Designing a nanobody against a putative PIN family toxin

The target is a putative toxin-antitoxin system toxin component, PIN family, from the Microgenomates group.

Target sequence: MIKVFLDANVLFSAANSPTGGSAYVVELARAGKLRLFSSRLAVKEAERNLREKSTEAALLRFYDLLDEVTIELFDTNRARAKKSWEYLVGAKDAPILAAAIVSKAQFLITLDKKHFLNPQVLGIDLPIKILRPGGFIENYL

Starting nanobody, numbered sequentially along the chain: EVQLVESGGGLVQAGGSLRLSCVASGIRVREHPLAWYRQPPGNERDWVATIVEDETAYADSVKGRFTVSRDNAKNTLYLQMNSLEPEDTATYYCWDQINNIWGQGTLVTVSS

All structures and binding effects described here are computed, not measured.

1. Problem: What does V52I, in the binder's CDR2, do to the complex? Solution: It is predicted to destabilize it. V52 rests against target P119 and L122, and isoleucine's extra carbon may crowd that spot, though the variant cannot be placed reliably. The starting nanobody remains the parent sequence.

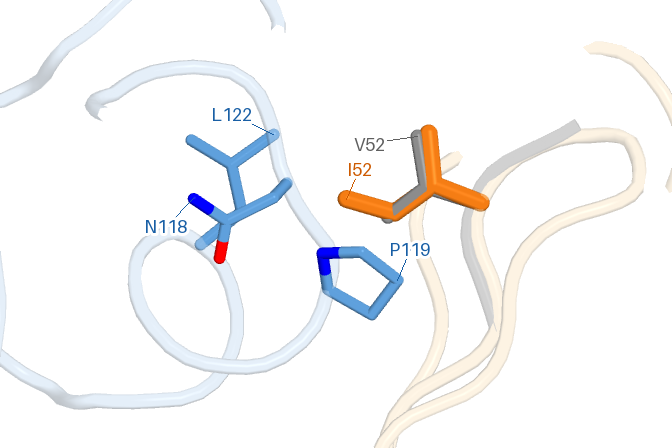
V52I overlaid on the parent's pose, with the old side chain gray, the new one orange, and target N118, P119 and L122 blue. Here and below, any dashes link polar atoms that lie close in one sampled model; only those that persist from model to model count as bonds in the text.

2. Problem: How does a design with E55L in CDR2 and I98L in CDR3 fare? Solution: It ranks lower and is dropped. Binder E55 lies against target P119, while I98 touches target N139 and hydrogen-bonds through its backbone to target Y140. The leucines' contacts are uncertain, and neither change can be blamed alone.

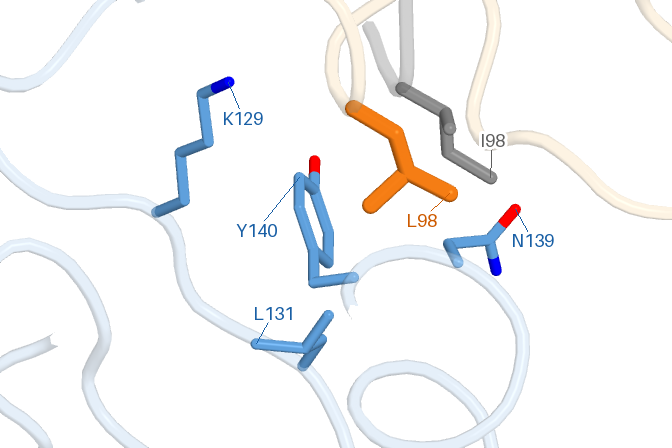
I98L beside target K129, L131, N139 and Y140.

3. Problem: What follows from shortening an acidic CDR2 side chain with E53D? Solution: The result is a predicted loss, so E53 stays. It forms a salt bridge with target R132. Aspartate keeps the charge but may lack the reach, although there is no dependable model to confirm this.

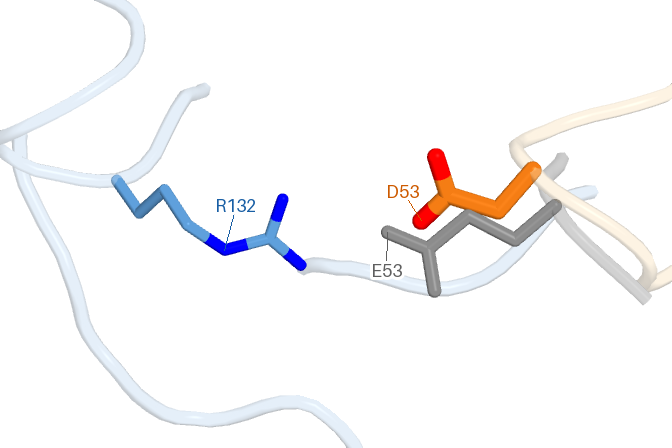
E53D beside target R132.

4. Problem: How does A57V in CDR2 compare with the parent sequence? Solution: It is inferior by the score and is set aside. The methyl group of A57 nestles against target P119 and Q120. Valine's placement is unresolved, but its branched side chain may need more room than is available.

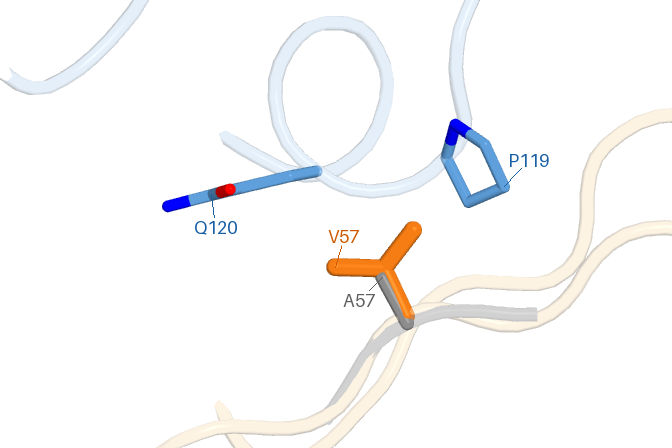
A57V overlaid on the parent's pose, near target P119 and Q120.

5. Problem: What is the effect of Q97E in CDR3? Solution: It is predicted to diminish binding, and glutamine is retained. Q97 hydrogen-bonds to target K129 through its backbone, as glutamate also could. With the variant's position in doubt, the contacts do not explain the loss.

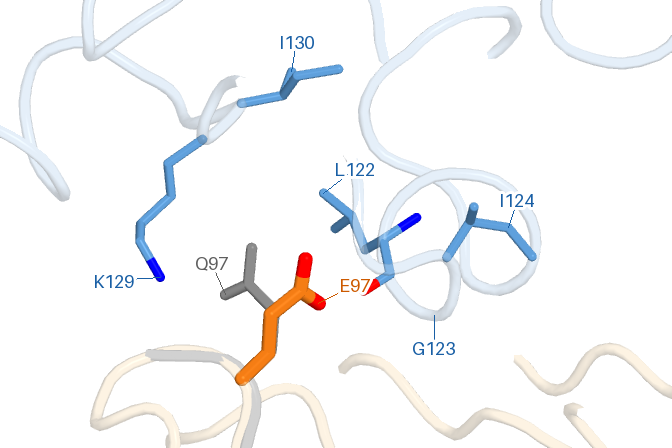
Q97E overlaid on the parent's pose, among target L122, G123, I124, K129 and I130.

6. Problem: What happens when E53W and T56W put two tryptophans into CDR2? Solution: There is a predicted gain, and this design becomes the parent sequence. Position 53 trades its salt bridge for packing against target R132, plausibly because an aromatic ring pairs well with arginine's flat, charged end. W56, like the threonine before it, only grazes target P119, and framework W47 loses contact with target G123. The contacts point toward W53, but neither change is tested alone.

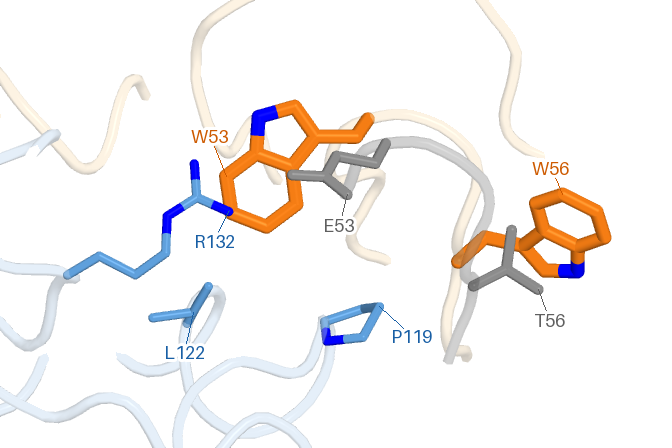
E53W and T56W with target P119, L122 and R132.

7. Problem: How does the complex respond to T50I in CDR2? Solution: The change is predicted to destabilize it greatly and is discarded. T50 sits against target P119 and G123 and hydrogen-bonds to the P119 backbone. No trustworthy pose emerges for the variant, but isoleucine's lack of a hydroxyl for that bond is a likely cause.

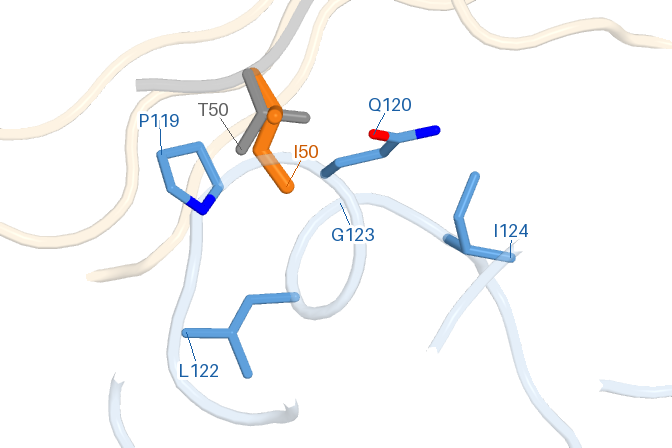
T50I overlaid on the parent's pose, with target P119, Q120, L122, G123 and I124.

8. Problem: Where does A57G in CDR2 rank? Solution: It ranks lower, so alanine stays. Glycine gives up the packing against target P119 and Q120 and merely brushes P119, although binder W47 regains target G123. Taken with A57V, this suggests that a methyl group is about the size this spot accepts.

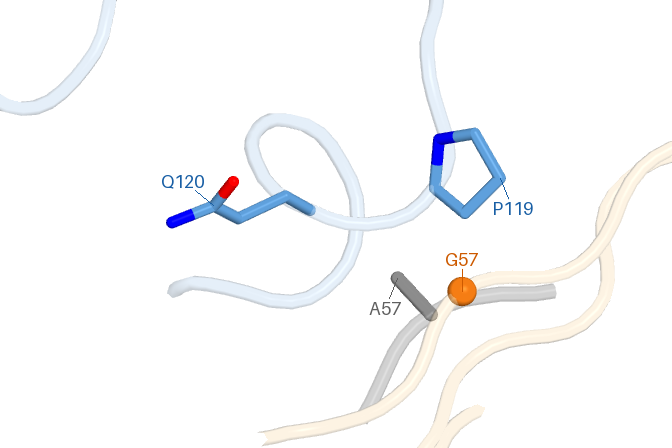
A57G beside target P119 and Q120.

9. Problem: What comes of combining P33S in CDR1 with I98L in CDR3? Solution: A large predicted loss follows, and neither is kept. Binder P33 meets target L122, while I98 lies against target N139 and Y140 and keeps its backbone bond to Y140. Serine may weaken a nonpolar contact, and leucine branches differently from isoleucine. However, the new contacts are unknown and the two effects cannot be separated.

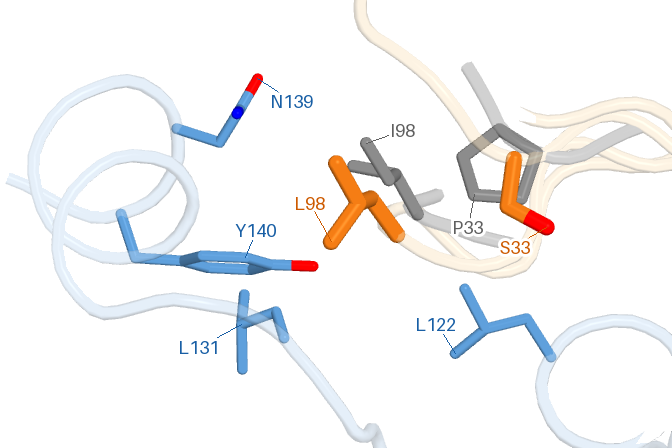
P33S and I98L with target L122, L131, N139 and Y140.

10. Problem: How do A57L in CDR2 and N100E in CDR3 perform together? Solution: The design is far inferior by the score, leaving the parent sequence unchanged. Leucine may overfill the space A57 occupies by target P119 and Q120. Binder N100 lightly touches target D125 and K129, so glutamate could meet either repulsion or attraction. Without a reliable pose, each change's share is unclear.

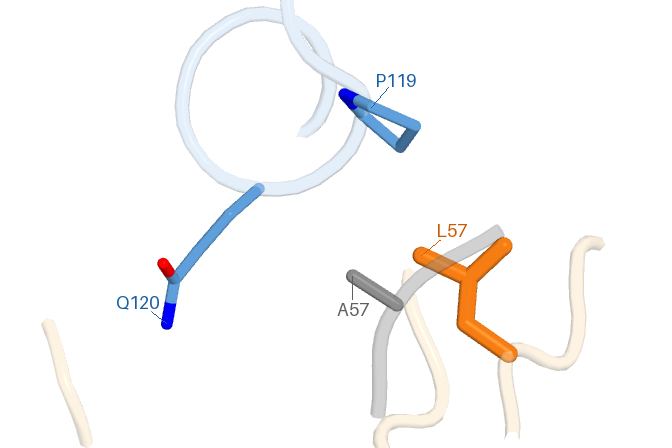
A57L beside target P119 and Q120.

11. Problem: What does N99L in CDR3 do? Solution: It is predicted to boost binding and is carried forward. N99 hardly reaches target Y140, whereas leucine settles against target N139, suggesting that a nonpolar side chain covers this helical patch better. Nearby, binder Q97 gains contact with target L122 and binder I98 stops packing against target Y140. Framework W47 recovers target G123.

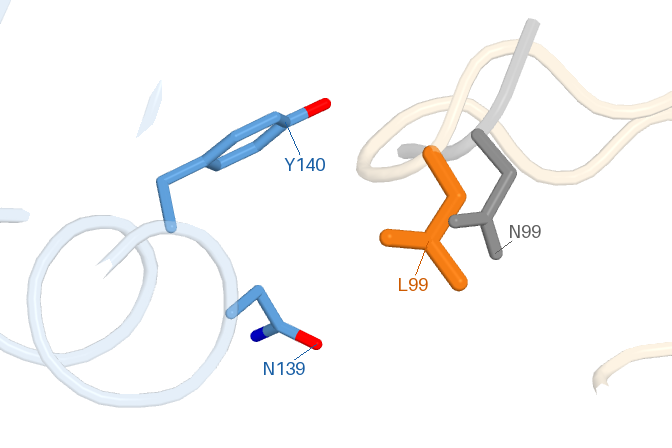
N99L beside target N139 and Y140.

12. Problem: What results from W56T in CDR2 together with N100G in CDR3? Solution: The design ranks higher and becomes the parent sequence. The restored T56 skims target P119, as W56 does, so that tryptophan appears dispensable. G100 keeps a faint contact with target K129 but none with D125, and binder I98 now reaches target L131. Glycine may let the loop settle differently, though the credit belongs to the pair.

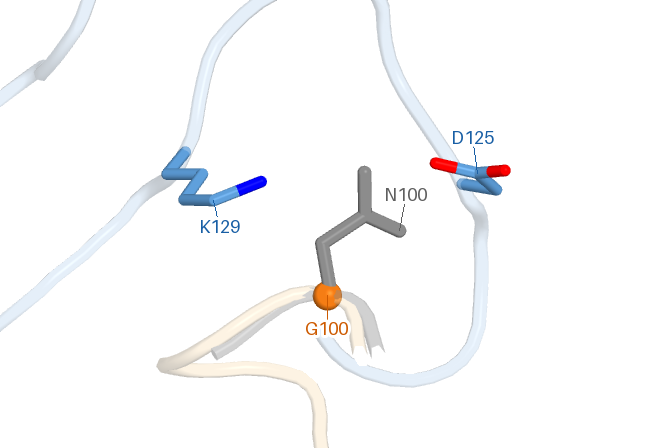
N100G beside target D125 and K129.

13. Problem: How does R28D in CDR1 fare alongside T50I in CDR2? Solution: The pair is predicted to diminish binding sharply and is dropped. R28 has a glancing contact with target E138, and aspartate has no lasting one. I50 presses against target P119, L122 and G123, and binder W53 gains target L117, but the hydrogen bond to the P119 backbone disappears. Since T50I also loses heavily alone, extra packing seems a poor substitute for that bond.

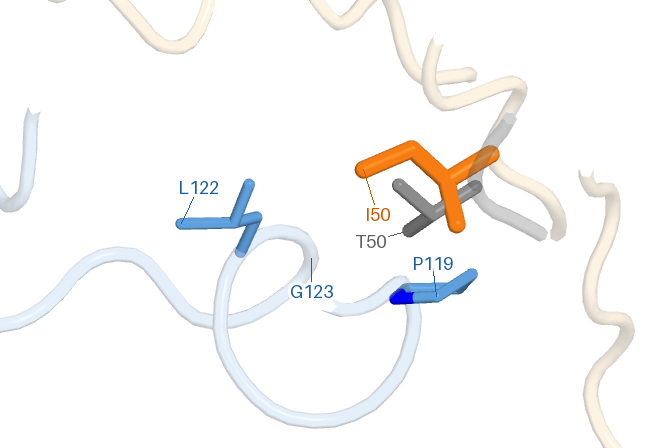
T50I with target P119, L122 and G123.

14. Problem: What is the effect of I98T in CDR3? Solution: It is predicted to stabilize the complex and joins the parent sequence. Both residues contact target L131 and N139 and bond through their backbone to target Y140, so the contacts leave the gain unexplained. Threonine keeps isoleucine's branch at the beta carbon while being smaller and more polar, which may suit this partly polar patch.

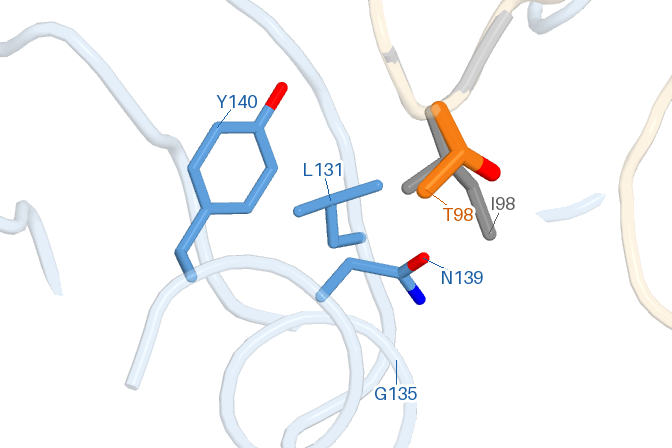
I98T among target L131, G135, N139 and Y140.

15. Problem: How does T98N, at the same position, compare? Solution: It ranks far lower, and threonine stays. Asparagine retains the contact with target L131 and the backbone bond to target Y140 but loses the packing against target N139. Polarity alone therefore seems insufficient, and the beta-branched shape may matter.

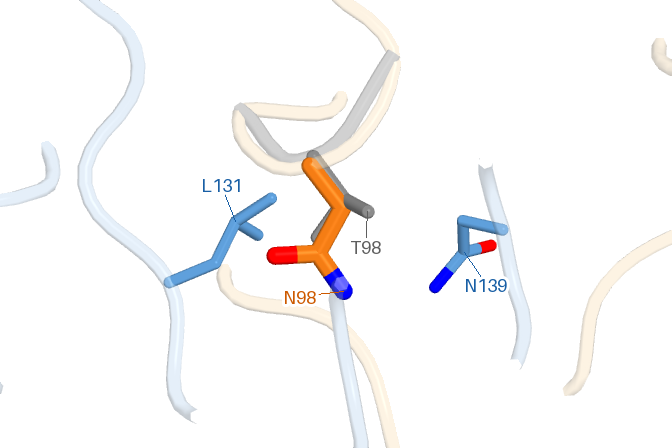
T98N beside target L131 and N139.

The best overall is design 14, which carries E53W, I98T, N99L and N100G. It is far superior to the start by the score, and its interface is modelled with confidence.

Final sequence: EVQLVESGGGLVQAGGSLRLSCVASGIRVREHPLAWYRQPPGNERDWVATIVWDETAYADSVKGRFTVSRDNAKNTLYLQMNSLEPEDTATYYCWDQTLGIWGQGTLVTVSS

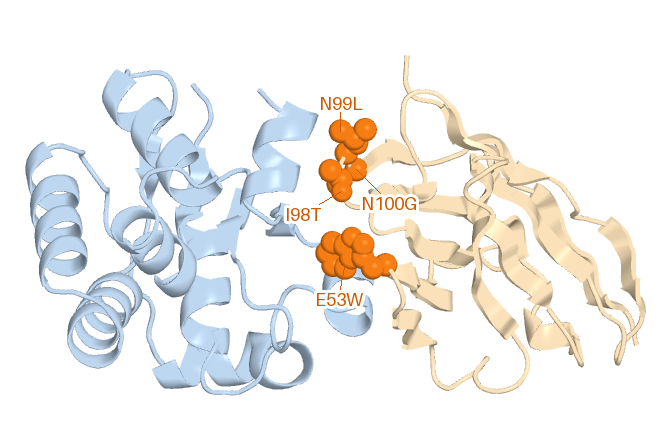
The whole final complex, with the target pale blue, the binder pale orange, and side chains that differ from the start as orange spheres.

The predictions favor a binder that covers the target from P119 to D125 with closely fitted side chains. Binder P33, V52, E55, A57 and Q97 supply packing, and the aromatic W47 and W95 lie over target G123. Binder Y37 and T50 hydrogen-bond to the target backbone. Position 50 appears to need its hydroxyl, and position 57 does best with alanine.

Toward the target's C-terminus, the favored combination places tryptophan 53 against target R132, a small beta-branched threonine 98 against target L131 and N139, and leucine 99 against target N139 and Y140, followed by glycine 100. Binder H32 also hydrogen-bonds to target N139. The predictions argue against isoleucine at binder position 50 or 52, aspartate at 53, a larger or smaller residue at 57, glutamate at 97 and asparagine at 98.